# Fitting a minibinder to a DUF5655 protein

The surface in question is a patch of beta strands bordered by loops, on a DUF5655 domain-containing protein from Taibaiella. A tryptophan lies on the strands, with threonines and lysines in the loops to one side and a valine-proline-glycine stretch to the other. A 63-residue, four-helix binder covers the patch.

The target sequence: MQNNVTDTALIDAFKAGKSSHSLALFDHLLNICGSIGGTRLYPTKTMIGIGKGDKATVWITQIGKNFVHIVLPFSQAYTDNLCFQKIAQVPGQLQYNHHLRIFNNADLNEEIRHFLRLALDTTPASG

The starting binder: QEAKELAEYLKGMSEKELTAFLEMTLFMGNERLIKMLIEVYEKFPFSDEKYKILKEYVKIMKQ

This is the structural model for those sequences.
Amino acid sequence: MQNNVTDTALIDAFKAGKSSHSLALFDHLLNICGSIGGTRLYPTKTMIGIGKGDKATVWITQIGKNFVHIVLPFSQAYTDNLCFQKIAQVPGQLQYNHHLRIFNNADLNEEIRHFLRLALDTTPASG
Amino acid sequence: QEAKELAEYLKGMSEKELTAFLEMTLFMGNERLIKMLIEVYEKFPFSDEKYKILKEYVKIMKQ
């Protein structure tokens, strides 16, 4: 079974034909997630997961024309944060998929970085 | 009732959306959702194409 070769092909397919602006956003997002530390990519047929250990908890679901779409599955709904364009609960589950889009590098601000860290579970809770 | 709601949720998806949802579930390791998806696959009707997609992922989930 070819895990590493398949992963490269999946990533290449996800990036194929995308604008230079959106690919730069994608790369910037990956760099930010990598700087949190200990992260891996989990590419699939449809999207790219990012996570620590054996689970993916940050999901890049689309490289759009001028944006990157991100889904963060949390066990609660963060309805007080306007950065999320949509929060969708999976029926019958404590899984709230938080949707957001970034259009420019500046959109990856302190608030979004906080939620990326929360999703990746990298925060030293009290240090 | 929850299984029925999940079945309706999946029926509302495109095939691409269904595939993405199942991949996310598998890579997150949400055990309760995995069990309910297996139940939904076994008990509720879907189009032929969605059955093919569900069968692929349910096979993995049962391992």

Every structure and binding effect here is predicted by computer, not measured. A script chooses the swaps, all in the binder, and each mutant is built from and compared with the incumbent, the best design so far. The incumbent stays unless a mutant beats it.

## The loops on either side

What do E2Q, F21K and L33K do together? They make a far poorer predicted binder, with no reliable placement on the target. In the starting design, E2 rests against the target's G92, F21 against its V90, and L33 against its V90 and Q93. Two charged lysines probably make poor neighbors for that valine, though the swaps cannot be judged separately.

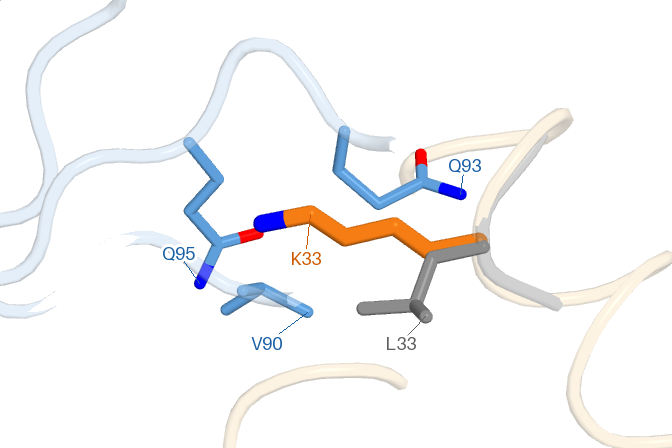
L33K near the target's V90, Q93 and Q95, with the mutant laid onto the earlier pose (old side chain gray, new orange, target blue). These views use one predicted model apiece and draw its polar contacts as dashes; a bond that most other predictions lack is treated as absent in the text.

How about E23A with M36F? This too is a far poorer predicted binder, and its position is uncertain. The original E23 hydrogen-bonds to the target's T44 and T46 and to the backbone of its K45 and T46, which an alanine side chain cannot do. M36 only grazes the target's Q93, but a bulkier ring there could also contribute.

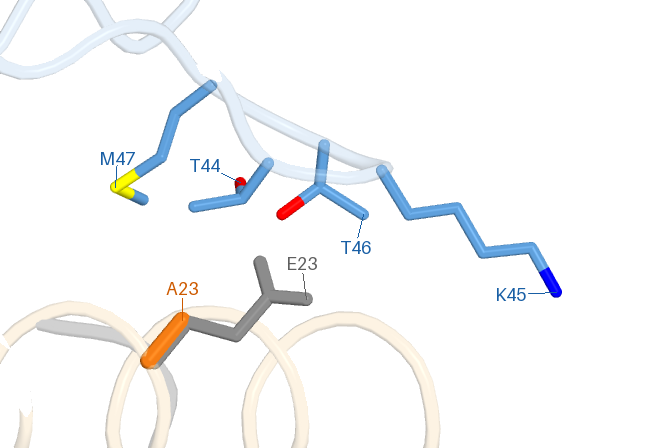
E23A beside the target's T44, K45, T46 and M47.

What if the swaps are L6S, A20I and E23I? The result is a far poorer predicted binder with no trustworthy binding mode. Isoleucine cannot supply E23's hydrogen bonds, and a second isoleucine adds bulk where A20 meets the target's M47. L6 only brushes the target's V90 and P91, though a small, polar serine might loosen the binder's own core.

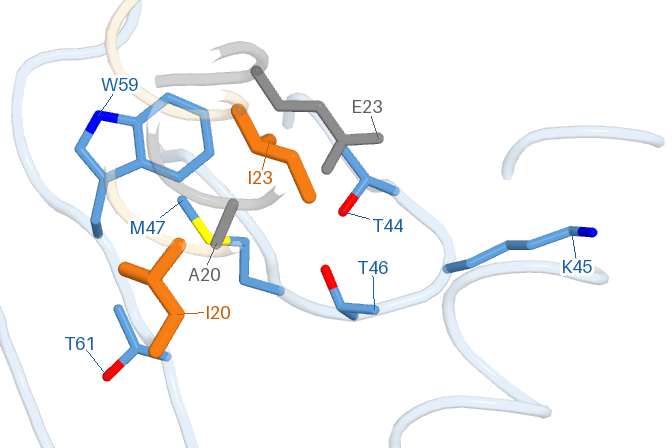
E23I and A20I near the target's T44 to M47, W59 and T61.

Where do Y9F and A20D lead? To a far better predicted binder, which becomes the incumbent. Y9 meets only the target's P91, whereas F9 lies along its A88, Q89, V90 and P91. Shedding the hydroxyl plausibly lets the ring settle onto this largely nonpolar stretch, though D20, which keeps alanine's contact with the target's M47, may share the credit.

Elsewhere, the binder's E5 reaches the target's P91, and K16 meets the target's Q62 and hydrogen-bonds to its T61 backbone. The gain comes even though E23 loses its bonds to the target's T46 and F27 its backbone bond to the target's A56.

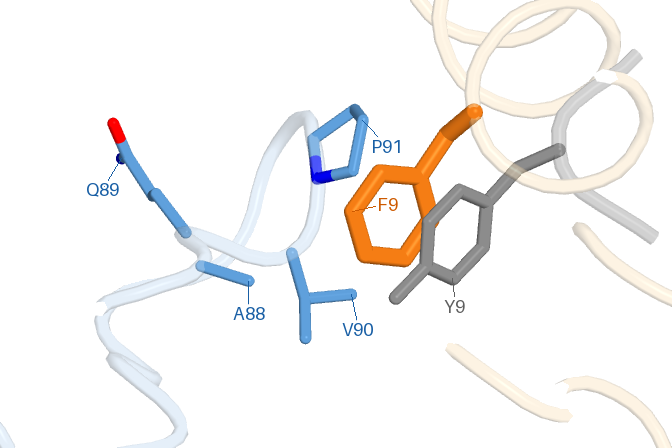
Y9F beside the target's A88, Q89, V90 and P91.

## The central strands and their borders

How does the incumbent take L6Y and M28L? It becomes a far poorer predicted binder. Y6 keeps leucine's contact with the target's P91 and adds a hydrogen bond to that backbone, while L28 loses methionine's contact with the target's P73. The binder's M24 also leaves P73, and L33 leaves the target's Q93. These wider losses suggest that one of the new shapes disturbs the fit.

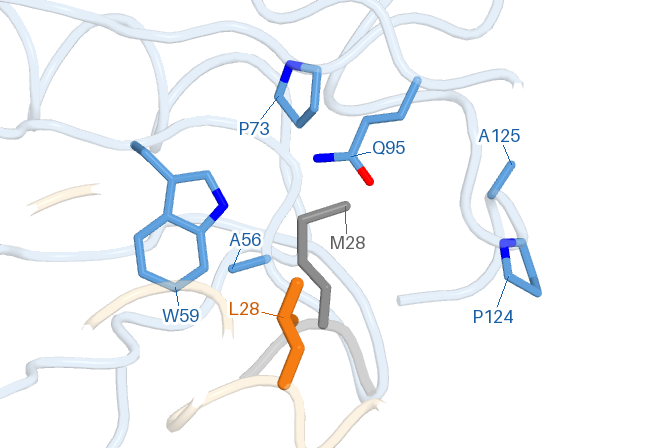
M28L near the target's A56, W59, P73 and Q95.

And E5F with E23K? This pair gives a far poorer predicted binder that cannot be docked with confidence. The incumbent's E5 touches the target's P91, while E23 hydrogen-bonds to the target's T44 and leans on its M47. Lysine reverses the charge near the target's K45, so repulsion is a reasonable suspect, although the new ring at position 5 may matter too.

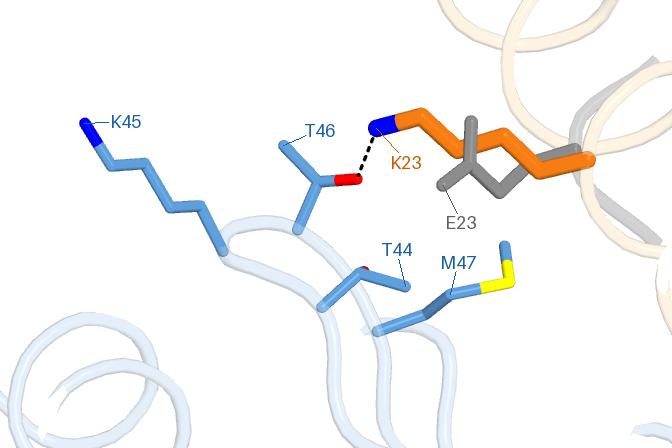
E23K beside the target's T44, K45, T46 and M47.

What comes of E5K, F27L and N30G? The mutant is a poorer predicted binder. K5 still touches the target's P91 and L27 its W59, but leucine offers the tryptophan no aromatic partner, and glycine gives up N30's hydrogen bond to the target's Q93. Either could cost something. D20 gains a hydrogen bond to the target's T46, while E23 loses its bond to the target's T44 and its contact with M47.

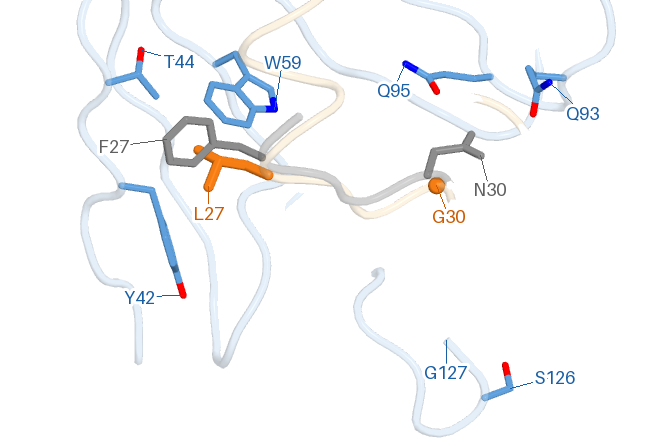
F27L and N30G near the target's Y42, W59, Q93 and Q95.

What happens with T19K and M28Q? They yield a better predicted binder, and both are carried forward. K19 skims the target's T46 just as threonine does, and Q28 trades methionine's firmer contact with the target's P73 for a light touch on P73 and Q95. Tight packing at position 28 thus seems dispensable.

The gain may be indirect: D20 now hydrogen-bonds to the target's T46 and F27 reaches its K55, although E23 loses its bond to the target's T44.

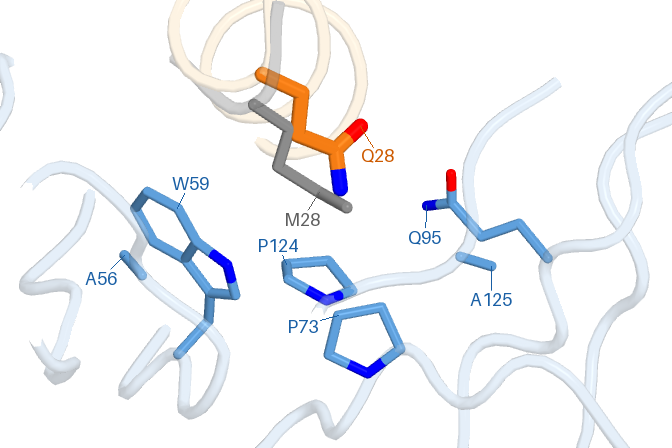
M28Q near the target's A56, W59, P73 and Q95.

How do N30Y and M36H fare? Together they make a poorer predicted binder. Y30 rests against the target's Q95 and G127 in place of asparagine's hydrogen bond to its Q93, and H36 loses methionine's faint contacts with the target's P91 and Q93. Across the interface, E23 regains hydrogen bonds, but L6, D20 and M24 each lose an interaction. As with glycine, the missing bond from position 30 is a plausible cost.

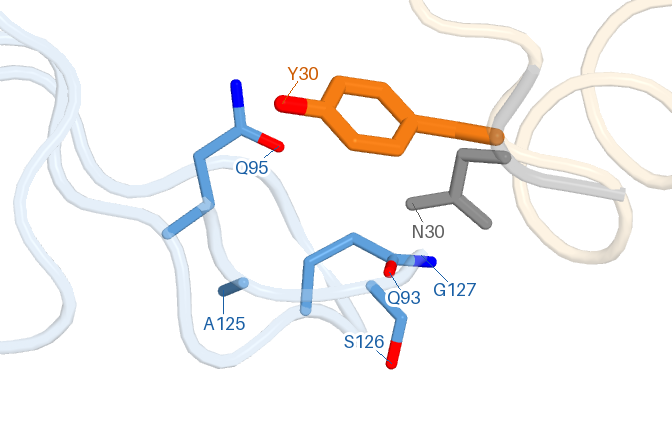
N30Y near the target's Q93, Q95 and A125 to G127.

What about Q1N, A3I and F27H? This mutant is a better predicted binder and takes over as incumbent. Positions 1 and 3 make no lasting target contact before or after. H27 keeps phenylalanine's contacts with the target's Y42, K55, A56 and W59 and adds a hydrogen bond to the A56 backbone, while M24 slips off the target's V71.

Histidine offers a flat ring with polar nitrogens, a sensible match for aromatic residues beside exposed backbone. That makes it the likeliest contributor, though the other two swaps could act through the binder's fold.

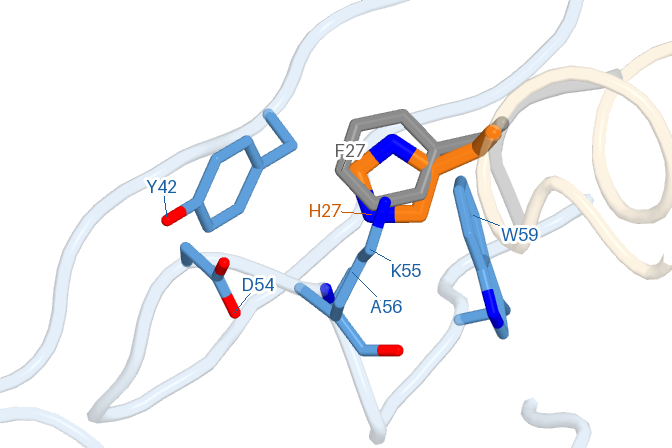
F27H among the target's Y42, D54, K55, A56 and W59.

What is the effect of K16R and M24F? The outcome is a far poorer predicted binder. R16 stays against the target's Q62 but loses lysine's hydrogen bond to its T61 backbone. F24 keeps methionine's contact with the target's W59 and adds its Q95, while Q28 gains a bond to the target's A56 backbone. The lost lysine bond, or a rigid ring where a flexible chain fits, may outweigh those additions.

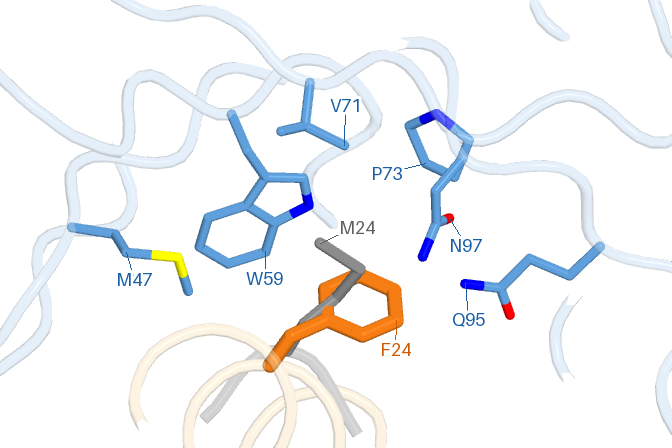
M24F near the target's M47, W59, V71 and Q95.

## Around the proline-glycine loop

Do E2V and K35N change anything? Very little: the mutant is a comparable predicted binder, and neither swap is kept. V2 touches the target's P91 where glutamate touches its G92, and position 35 has no persistent target contact either way. This edge appears not to need the acid.

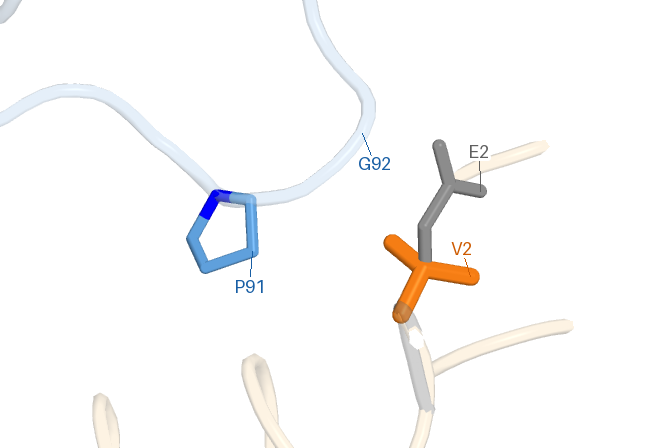
E2V beside the target's P91 and G92.

What about R32E, D48K and K59A? This is about as good a predicted binder as the incumbent, which stays. E32 loses arginine's hydrogen bond to the target's G92 backbone and merely brushes G92 and Q93, while positions 48 and 59 stay clear of the target. The arginine's bond seems to count for little.

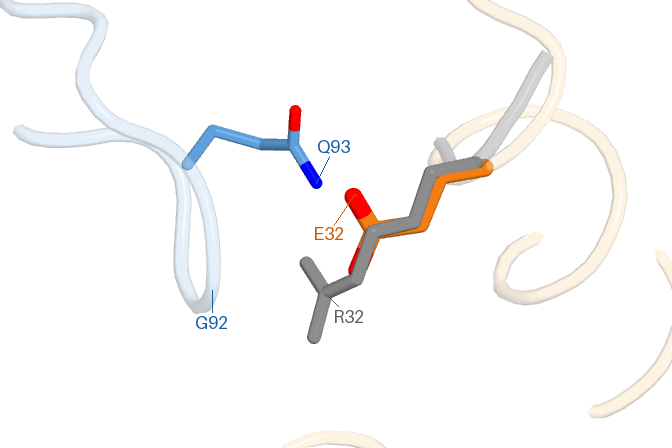
R32E beside the target's G92 and Q93.

How do F9H and E23Q compare? They produce a poorer predicted binder. F9 spans the target's A88, V90 and P91, but the smaller, more polar H9 reaches only P91, a likely source of the decline. Q23 stays on the target's T44 but exchanges its K45 for M47, and has no charge to complement the lysine. New contacts from the binder's D20 and M24 do not make up the difference.

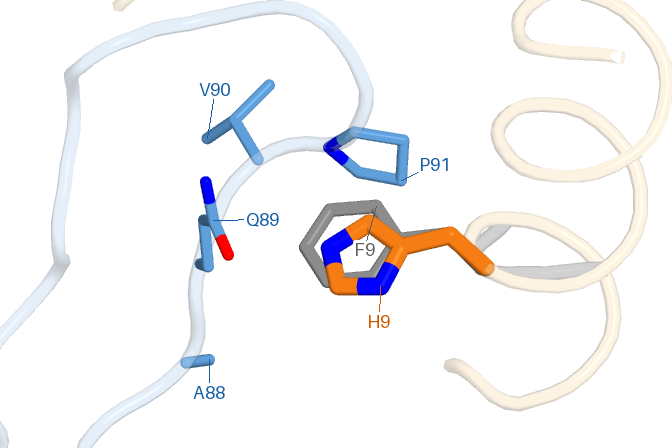
F9H beside the target's A88, Q89, V90 and P91.

## Along the second helix and its neighbors

What follows from K16Q, E23Q and H27V? A far poorer predicted binder. Q16 abandons the target's T61 and Q62 and just grazes its T46, while Q23 again moves from the target's K45 to M47. V27 retains only the target's W59, losing Y42, K55 and A56 along with the backbone bond. The binder's E56 also loses its salt bridge to the target's K45. With so much gone, no one swap can be blamed.

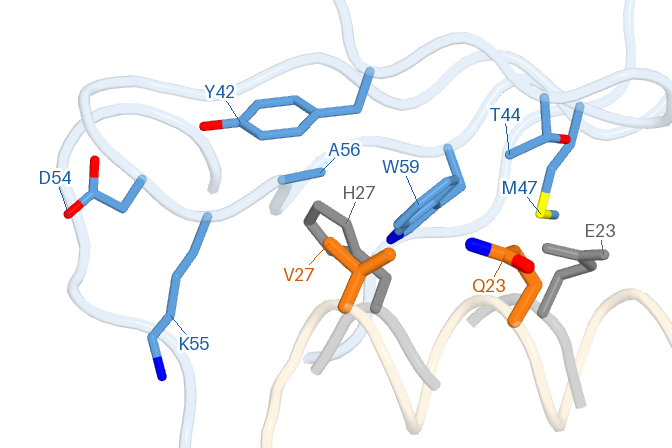
H27V and E23Q near the target's Y42, T44, M47, A56 and W59.

What do E17Q and D20V bring? This mutant is a poorer predicted binder. Neutral Q17 cannot keep glutamate's salt bridge to the target's K86. V20 lies against the target's M47 and T61 but lacks aspartate's hydrogen bond to its T46, and K16 loses its bond to the T61 backbone. Although E23 and M24 pick up interactions, the trade suggests that this end of the helix benefits from its acids.

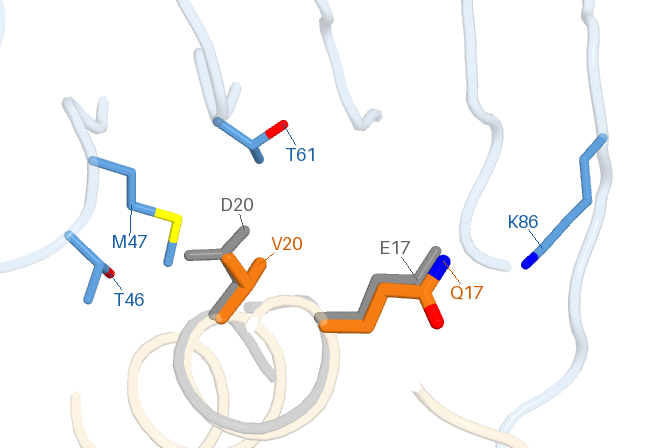
D20V and E17Q near the target's T46, M47, T61 and K86.

How does the design respond to F21Y, E56L and Y57F? It turns into a far poorer predicted binder. Y21 still meets the target's V90, but brings a hydroxyl into a nonpolar contact. On the fourth helix, L56 forfeits the salt bridge to the target's K45, and F57 loses tyrosine's slight touch on that lysine. The broken bridge and the added hydroxyl are both credible causes.

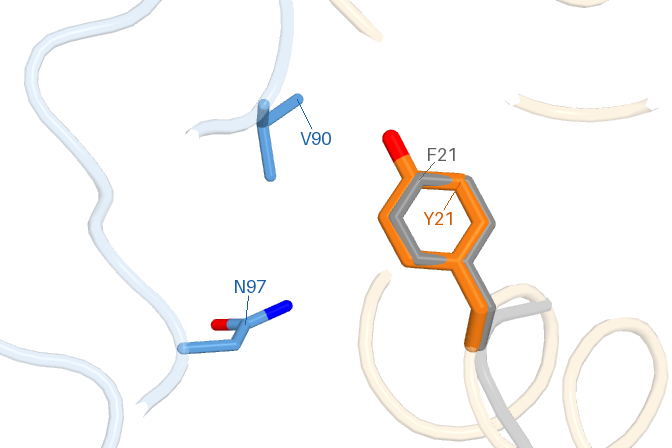
F21Y near the target's V90 and N97.

What of M24N and R32K? The pair makes a poorer predicted binder, for reasons the contacts do not make clear. N24 still touches the target's W59, and K32 preserves the bond to its G92 backbone. Q28 gains a bond to the target's A56 backbone, while F9 loses its contact with the target's A88. A short, polar asparagine may simply cover the tryptophan less well than methionine.

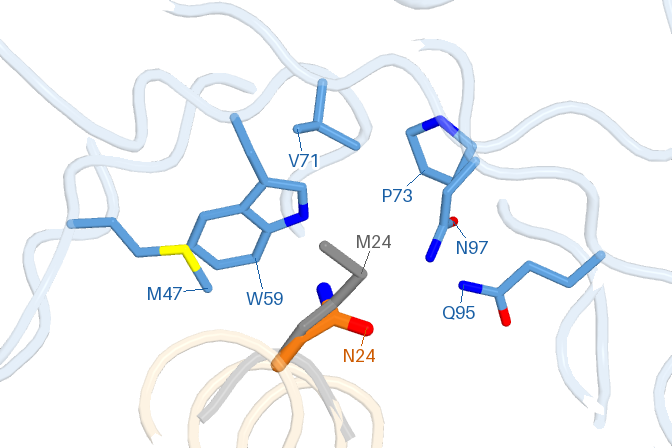
M24N near the target's M47, W59, V71 and P73.

Where do F9Y, H27N and I60L leave the design? They leave it a poorer predicted binder. Y9 keeps the target's V90 and P91 but not its A88. N27 retains the bond to the target's A56 backbone and the W59 contact, yet no longer lies against the target's Y42, K55 or A56, suggesting that the ring matters beyond the bond. Position 60 has no stable target contact in either form.

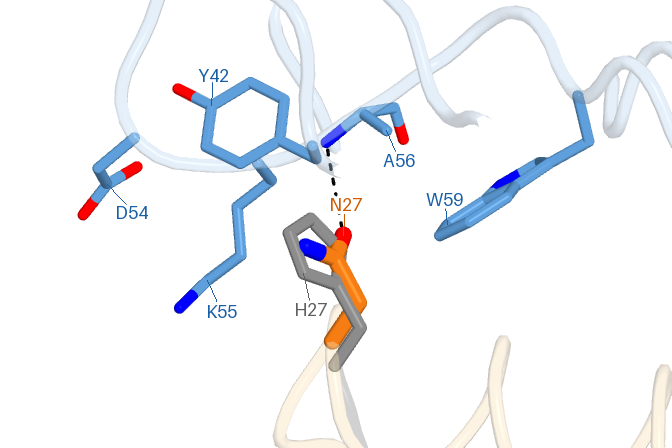
H27N near the target's Y42, D54, K55, A56 and W59.

## What this surface asks of a binder

The best design carries Q1N, A3I, Y9F, T19K, A20D, F27H and M28Q. It is a far better predicted binder than the start, with a confidently modelled interface.

Its sequence: NEIKELAEFLKGMSEKELKDFLEMTLHQGNERLIKMLIEVYEKFPFSDEKYKILKEYVKIMKQ

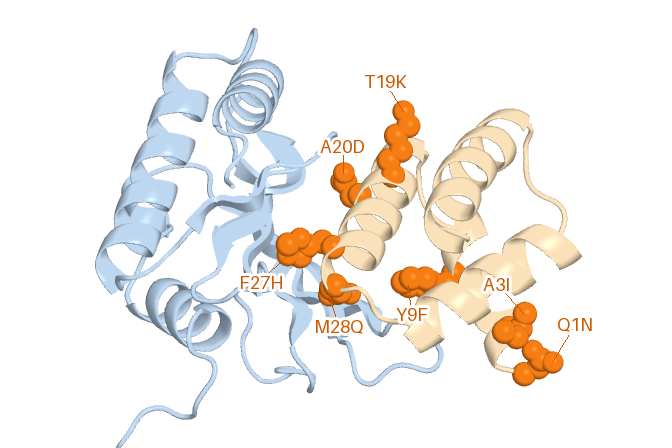
The whole final complex, target pale blue and binder pale orange, with side chains that differ from the start as orange spheres.

Since every mutant combines swaps, preferences at single positions are inferences. The predictions favor nonpolar cover for the target's A88, V90 and P91, supplied by the binder's F9, F21, L6 and L33. At the target's W59, they favor a flexible methionine at binder position 24 and a ring at 27, preferably a histidine that also bonds to the target's A56 backbone.

Around that center, they favor matched polar groups: the binder's K16 for the target's T61 backbone, E17 for K86, D20 for T46, N30 for Q93, and both E23 and E56 near K45. Binder positions 2 and 32 look more forgiving, and 28 accepts a polar side chain.

The predictions argue against removing or reversing the acids near the target's lysines, putting charge or hydroxyls against its valine-proline stretch, and giving up the ring at binder position 27. They also caution against adding bulk just to gain a contact, since larger rings at binder positions 6, 24 and 30 all find new partners in poorer predicted binders.